# Tuning a nanobody against an addiction module antitoxin

The target is an addiction module antitoxin from Chlorobiaceae, possibly a single domain of it. The site combines an N-terminal strand with neighbouring helices, mixing hydrophobic surface with positively charged side chains.

Target sequence: MKVQWSRSARKRLEEIEAYISLDRPETARKLIRSLITKTALKLSQYPQIGRAGRLAGTRELVYRDAPFLVVYTVRNDTITVLTVFHTSQQFPQSSSSDL

Starting nanobody: QVQLVESGGGLVQPGGSLRLSCAASGFTFNPNTYYDMGWFRQAPGQGLEAVAAIRGDTGSTYYADSVKGRFTISRDNSKNTLYLQMNSLRAEDTAVYYCAALIYRFDEELTVRVYWGQGTLVTVSS

In silico complex, binder last:
């Protein structure tokens, strides 16, 4: 199974990391790597685990213990992450910059 | 063609020890290969649980709280093999144990390929 992060999604990850790094740069890097790893593992095992997304043909993976929503598609044996949103007030501006 | 082959499962009494092996082929454990590896387990009727993981570049490790202090993940780069040393085994550790590898490609996009082994059964029973 291949999990592919679009250029847009990769840019979103970099923006989120930079924002968190204002307070805790080592924590930010670990969090972003954990998000990539967990997303790849979950979606490789359960491609349909996300809820139906707001856009047709997309799905949304919501994390319970982290303030992230991952928007993705499944096509053949490839999962493409289109973008990442911040879902919590713990990361101010993330929801506005994600949109 | 990445392949992962687990071995070393079996029946063991509580308090006993086992060492699981995961022989990898199709990529190498070296600094030029961006990868992560880990052990996962699934008990009957349960979801998949992450047990332990190791970063390919730094060697940094992760352990689930349920196994900290009892299990040790390690690798032997010359043998291209991942290990899980399981000590002080409990009945609750009974599961099928899977090896997994995440292989990263960095270009305009980030691509992660995920590979799973066939699993090896560990039974802890008195």
């Amino acid at each position: 199974m291949k999990v592919q992060w679009s250029r847009s999604a990769r840019k979103r990850l970099e923006e989120i990391e930079a924002y968190i790094s204002l307070d805790r740069p080592e924590t930010a890097r670990k969090l972003i790597r954990s998000l990539i790893t967990k997303t790849a593992l979950k979606l490789s095992q359960y491609p349909q685990i996300g809820r139906a997304g707001r856009l047709a043909g997309t799905r949304e993976l919501v994390y319970r213990d982290a303030p992230f929503l991952v928007v993705y598609t499944v096509r053949n044996d490839t999962i493409t992450v289109l973008t990442v949103f911040h879902t919590s007030q713990q990361f101010p501006q993330s929801s506005s910059s994600d949109l | 063609q990445v392949q992962l082959v687990e071995s070393g499962g079996g029946l063991v009494q509580p308090g006993g020890s086992l060492r699981l092996s995961c022989a990898a082929s199709g990529f190498t454990f070296n600094p030029n290969t961006y990868y992560d590896m880990g052990w996962f387990r699934q008990a009957p009727g349960q979801g998949l649980e992450a047990v332990a993981a190791i970063r390919g570049d730094t060697g940094s490790t992760y352990y689930a709280d349920s196994v900290k202090g009892r299990f040790t993940i390690s690798r032997d780069n010359s043998k291209n093999t991942l290990y899980l040393q399981m000590n002080s085994l409990r009945a609750e550790d009974t599961a099928v144990y899977y090896c997994a590898a995440l292989i990263y490609r960095f270009d305009e996009e980030l691509t992660v390929r995920v590979y799973w082994g066939q699993g090896t059964l560990v039974t802890v029973s008195s």

Numbering runs sequentially along each chain, without an antibody scheme. The binder's CDR3 loop pairs backbone to backbone with target M1, V3 and W5, and rests against the target helix carrying I36, T37, A40 and L41.

All structures and binding outcomes here are computed estimates, and none has been measured. Each variant is compared with its parent, the best design up to that point, and every swap is in the binder.

## 1. What do E108Q and V112H do?

Prediction: A large loss. In the parent's CDR3, E108 forms a salt bridge with target R7, while V112 pairs with the backbone of target V3 and rests on A40. The variant cannot be placed reliably, so its contacts are unknown. Removing the charge may matter, as may forcing a polar ring into a valine's space.

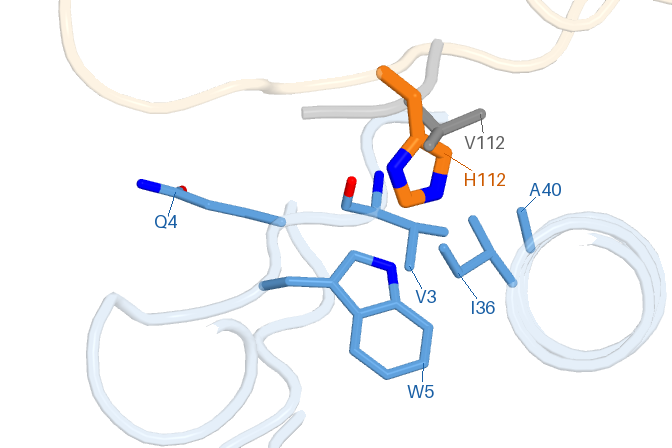
V112H laid onto the parent's pose near target V3, W5 and A40, with the old side chain gray, the new one orange and target residues blue. Each close-up shows one of several predicted models, with close polar atoms joined by dashes; only those that persist from model to model count as bonds in the text.

## 2. How do L102Q and E109G fare?

Prediction: They bring a large loss. In CDR3, L102 normally covers target T37 and L41, and E109 hydrogen bonds to target Q4. No dependable pose emerges for the variant. Glutamine may suit that largely hydrophobic patch poorly, and glycine may loosen the loop.

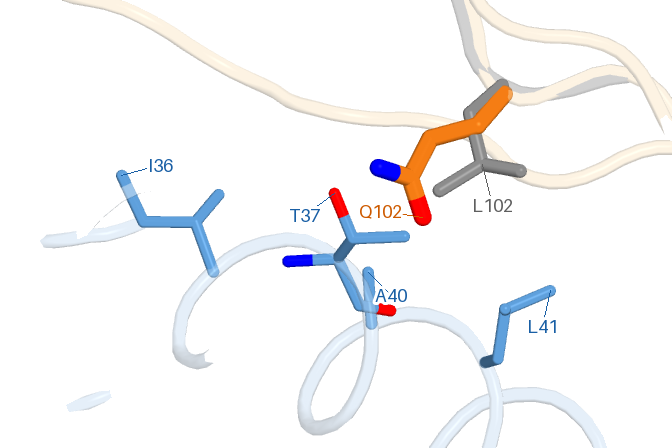
L102Q laid onto the parent's pose beside target T37, A40 and L41.

## 3. What follows from R55N and E109T?

Prediction: Little change, so the parent stays. In CDR2, N55 removes a positive charge close to target R33 but only grazes that residue, which gains a salt bridge with binder D57 and contact with binder Y104. T109 keeps the hydrogen bond to target Q4, touches S6 and adds a backbone hydrogen bond to R10. These contacts look helpful and do not explain the flat result.

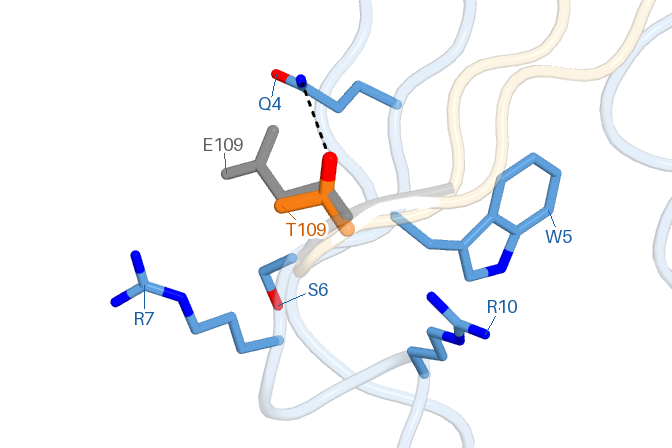
E109T beside target Q4, S6 and R10.

## 4. What happens with D107G and E109V?

Prediction: A gain, and this variant becomes the parent. G107 keeps the backbone hydrogen bond to target R10, which needs no aspartate side chain. V109 gives up the hydrogen bond to target Q4 and only brushes the surface, but binder L110 now reaches target R10 and binder T111 reaches target Q4. The loop may settle more closely, though neither swap can be credited alone.

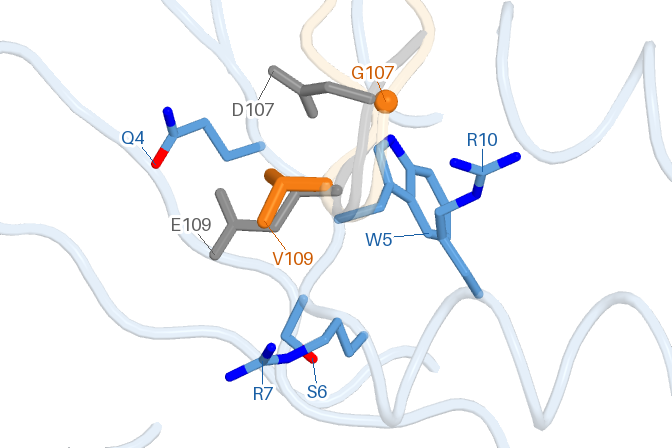
D107G and E109V near target Q4, W5 and R10.

## 5. What is the effect of L102M and V114L?

Prediction: The pair gives a large loss. M102 retains target T37 and L41 and adds A40. Near the end of CDR3, L114 keeps target S44 but loses valine's contact with A40 and its backbone bond to M1. Binder framework residue W116 also leaves target L41. The longer side chains may disturb how the binder sits on the helix.

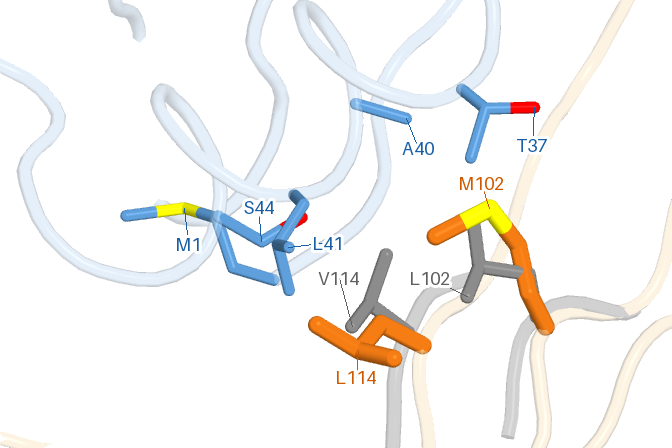
L102M and V114L among target M1, T37, A40, L41 and S44.

## 6. How does the binder respond to G107Y and T111Y?

Prediction: With a large loss. The parent's G107 bonds through its backbone to target R10, and T111 lies against target K2 and Q4. With both tyrosines, the binder's placement is uncertain. The rings may crowd the strand, or the loop may miss glycine's flexibility.

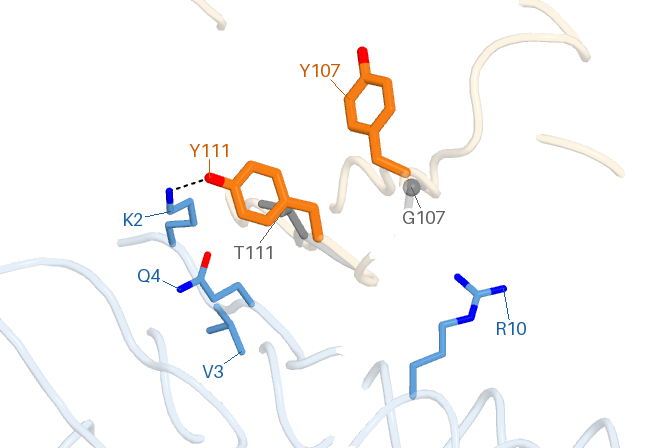
G107Y and T111Y near target K2, Q4 and R10.

## 7. What comes of L110M and V112L?

Prediction: A loss. Both positions keep their backbone pairing with the target strand, and M110 touches target W5, R10 and I36 as leucine does. L112 reaches beyond target A40 to I36, while binder Y104 loses its hydrogen bond to target T37. Extra bulk against the helix may displace that tyrosine.

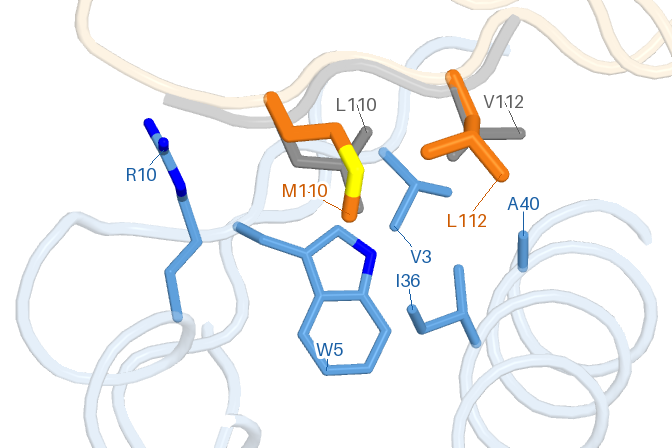
L110M and V112L against target V3, W5, I36 and A40.

## 8. What do R55E and L110I do?

Prediction: Essentially no change, and neither swap is kept. E55 replaces the like-charge encounter with target R33 by a salt bridge. I110 holds on to target W5 and R10 but loses I36, and binder T111 slips off target Q4. The effects may cancel, or each may be small.

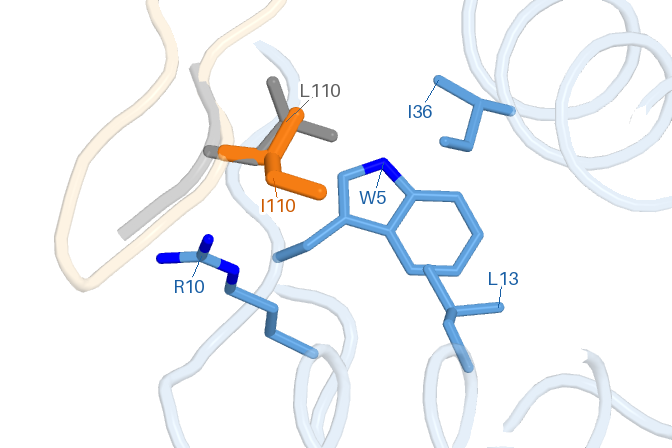
L110I beside target W5, R10, L13 and I36.

## 9. How do D36E and V112Y fare?

Prediction: A large loss results. In the parent, CDR1 residue D36 forms a salt bridge with target R33, and V112 sits on target A40. The variant has no trustworthy pose. Tyrosine is plausibly too big for the space between strand and helix, although the longer glutamate could also upset the salt bridge.

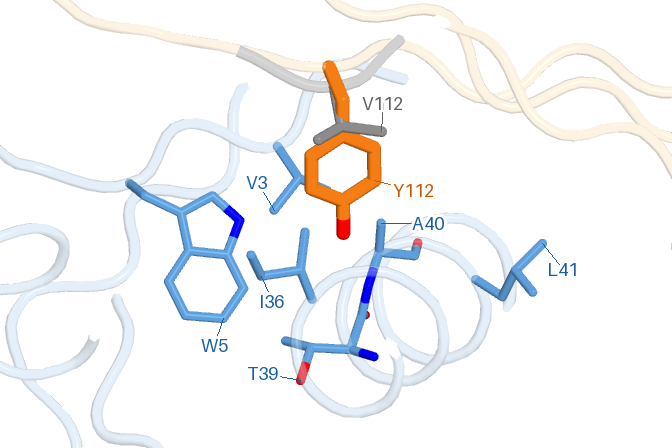
V112Y laid onto the parent's pose near target V3, W5, I36 and A40.

## 10. What happens with L102I and L110I?

Prediction: The pair yields a gain and is carried into the new parent. I102 keeps target L41 and releases T37, while I110 keeps target W5 and R10 and releases I36. Binder Y104 now lies against target R33 and I36, and binder V114 picks up target L41 while losing its backbone bond to M1.

Isoleucine branches close to the backbone and favors extended chains, which may help seat the loop. The flat result of variant 8, which also carries L110I, hints that L102I matters, but neither swap is tested alone.

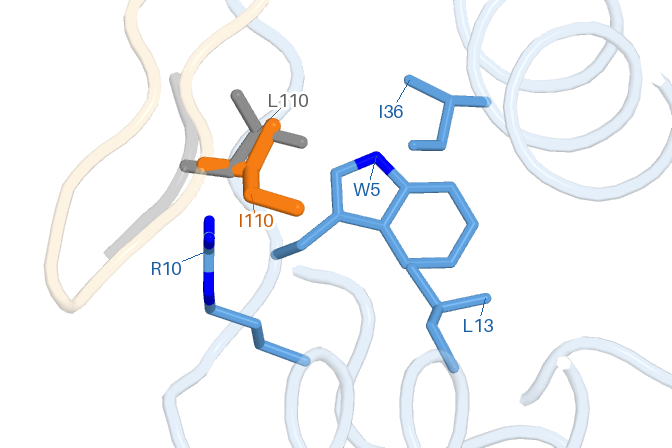
L110I with target W5, R10, L13 and I36.

## 11. What follows from R105E and T111I?

Prediction: About level with the parent, which stays. CDR3 position 105 makes no lasting target contact with either charge, and I111 rests on target K2 as threonine does. Binder V114 regains its backbone bond to target M1 but leaves L41, apparently an even trade.

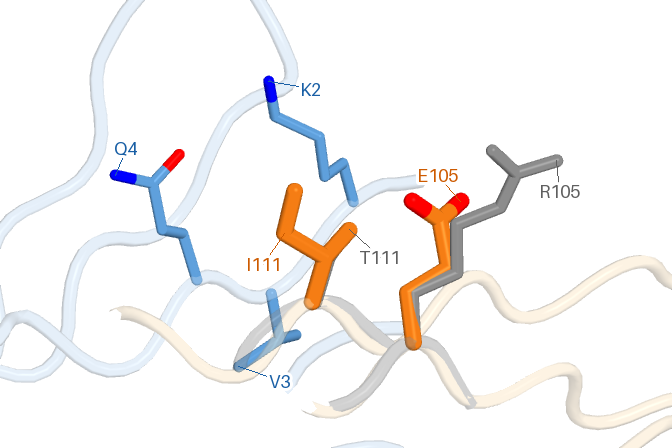
R105E and T111I with target K2, V3 and Q4.

## 12. What is the effect of Y34T and T111I?

Prediction: No appreciable change, so these swaps are dropped. In CDR1, Y34 has no consistent target contact, and T34 only skims target R33. I111 again lies on target K2, and binder V114 again leaves target L41. Threonine's hydroxyl at 111 appears dispensable.

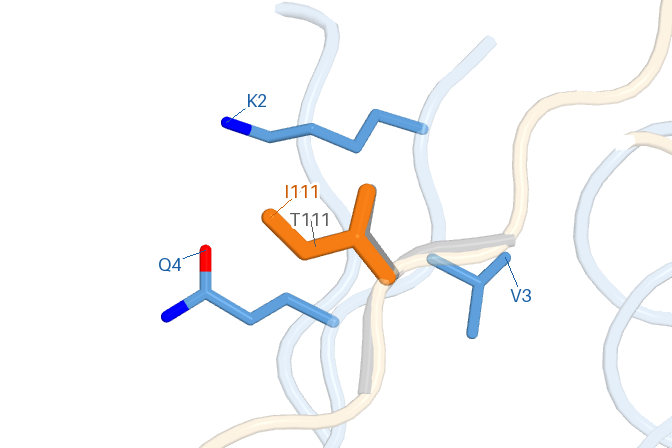
T111I beside target K2, V3 and Q4.

## 13. What comes of V112M and V114D?

Prediction: Together they cause a large loss. Both parent valines touch target A40, and V114 also covers target L41 and S44. The variant's position on the target is unresolved. Methionine may be too long, and aspartate would bring a charge onto a mostly hydrophobic patch, where shedding water is costly.

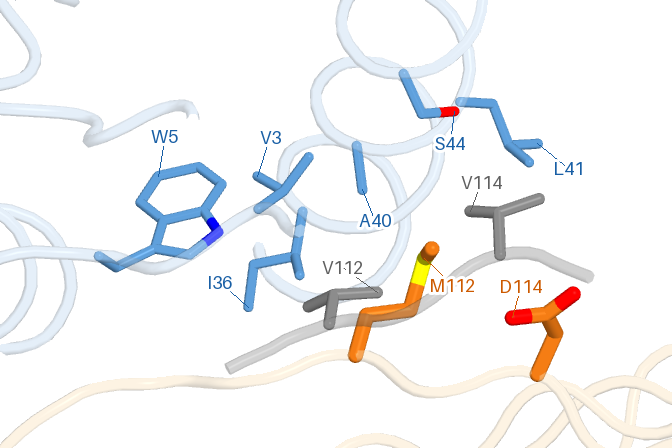
V112M and V114D near target V3, A40, L41 and S44.

## 14. How does the binder respond to I102H and F106W?

Prediction: It shows a large loss. H102 still touches target L41. In CDR3, F106 hardly reaches target R10, whereas W106 lies on target I36. Binder V114 trades target L41 for the M1 backbone bond, as it does harmlessly in variant 11. The contacts do not explain so large a drop, though a polar histidine against leucine may contribute.

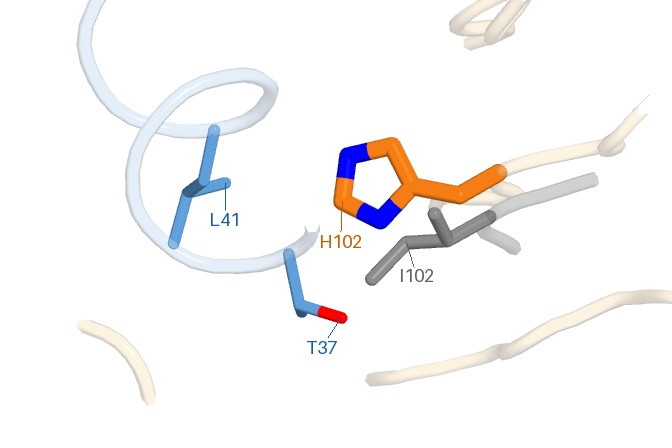
I102H beside target T37 and L41.

## 15. What do F106W and G107Y do?

Prediction: They produce a loss. W106 exchanges a glancing contact with target R10 for packing against R33 and I36, and Y107 preserves the backbone bond to target R10. The cause is not evident from these contacts. Larger rings may strain this stretch of the loop.

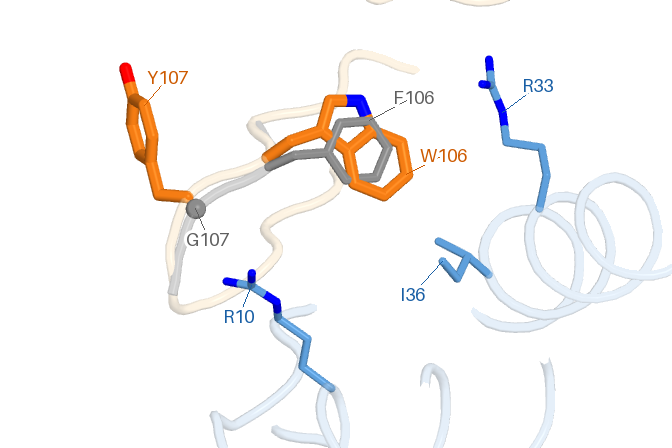
F106W and G107Y near target R10, R33 and I36.

## 16. How do R55E and V112L fare?

Prediction: The outcome is a large loss. Binder E55 and D57 both form salt bridges with target R33, where R55 offers a like charge. However, L112 again extends to target I36, and binder Y104 loses its packing against target R33 and I36 and its hydrogen bond to T37. That bond also disappears in variant 7, suggesting that leucine at 112 pushes Y104 aside.

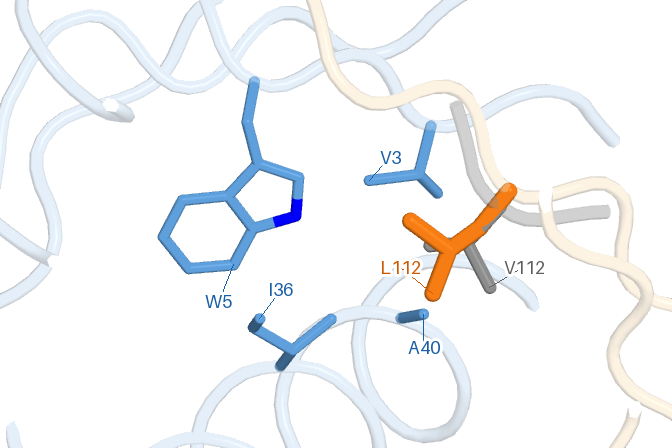
V112L against target V3, W5, I36 and A40.

## 17. What happens with R55E and V114G?

Prediction: A large loss. The parent's R55 lies near target R33 and its V114 covers target A40, L41 and S44, but no credible pose is found for the variant. Since R55E is tolerated in variant 8, the likelier cause is glycine, which leaves no side chain to cover the helix.

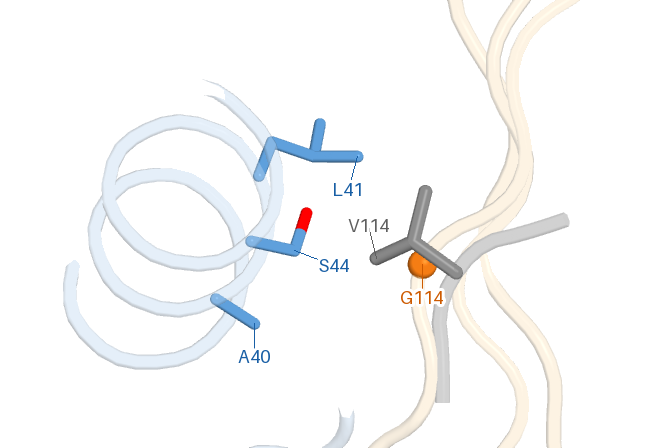
V114G beside target A40, L41 and S44.

## 18. What follows from R105E and E108P?

Prediction: Much the same as the parent, which is retained. Position 105 still has no stable target contact. P108 gives up the salt bridge with target R7 and only brushes R7 and R10, while binder T111 gains a hydrogen bond and packing with target Q4. The salt bridge seems replaceable, which points toward V112H as the main problem in variant 1.

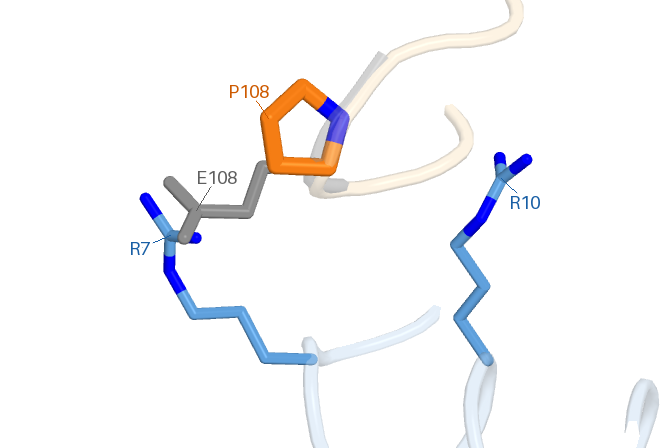
E108P near target R7 and R10.

## Which design comes out on top?

Variant 10 is the best overall, carrying L102I, D107G, E109V and L110I. It shows a large predicted gain over the start, and its interface is modelled with moderate confidence.

Final sequence: QVQLVESGGGLVQPGGSLRLSCAASGFTFNPNTYYDMGWFRQAPGQGLEAVAAIRGDTGSTYYADSVKGRFTISRDNSKNTLYLQMNSLRAEDTAVYYCAAIIYRFGEVITVRVYWGQGTLVTVSS

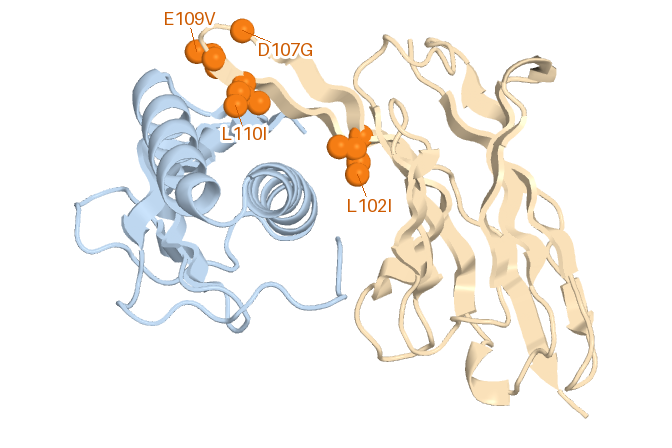
The final complex, with the target pale blue, the binder pale orange and the side chains that differ from the start as orange spheres.

## What does this target want from a binder?

The predictions favor a CDR3 whose positions 110 and 112 pair with the backbone of target W5 and V3, with compact, branched hydrophobic side chains across the interface: I102, I110, V112 and V114. Binder Y104 supplies a ring against target R33 and I36 and a hydrogen bond to T37. Around this core, the best design keeps acidic D36 facing target R33, and framework F40, L48 and W116 over target L41 and Q45. Glycine at 107 with valine at 109 is also favored.

Binder positions 34, 55, 105, 108 and 111 accept some swaps with little predicted change, and extra salt bridges to target R33 bring no evident benefit.

Because the swaps come in pairs, preferences at single positions remain inferences. The predictions argue against anything larger than valine at 112, against leucine, aspartate or glycine at 114, against polar residues or methionine at 102, and against added aromatic bulk at 106 and 107.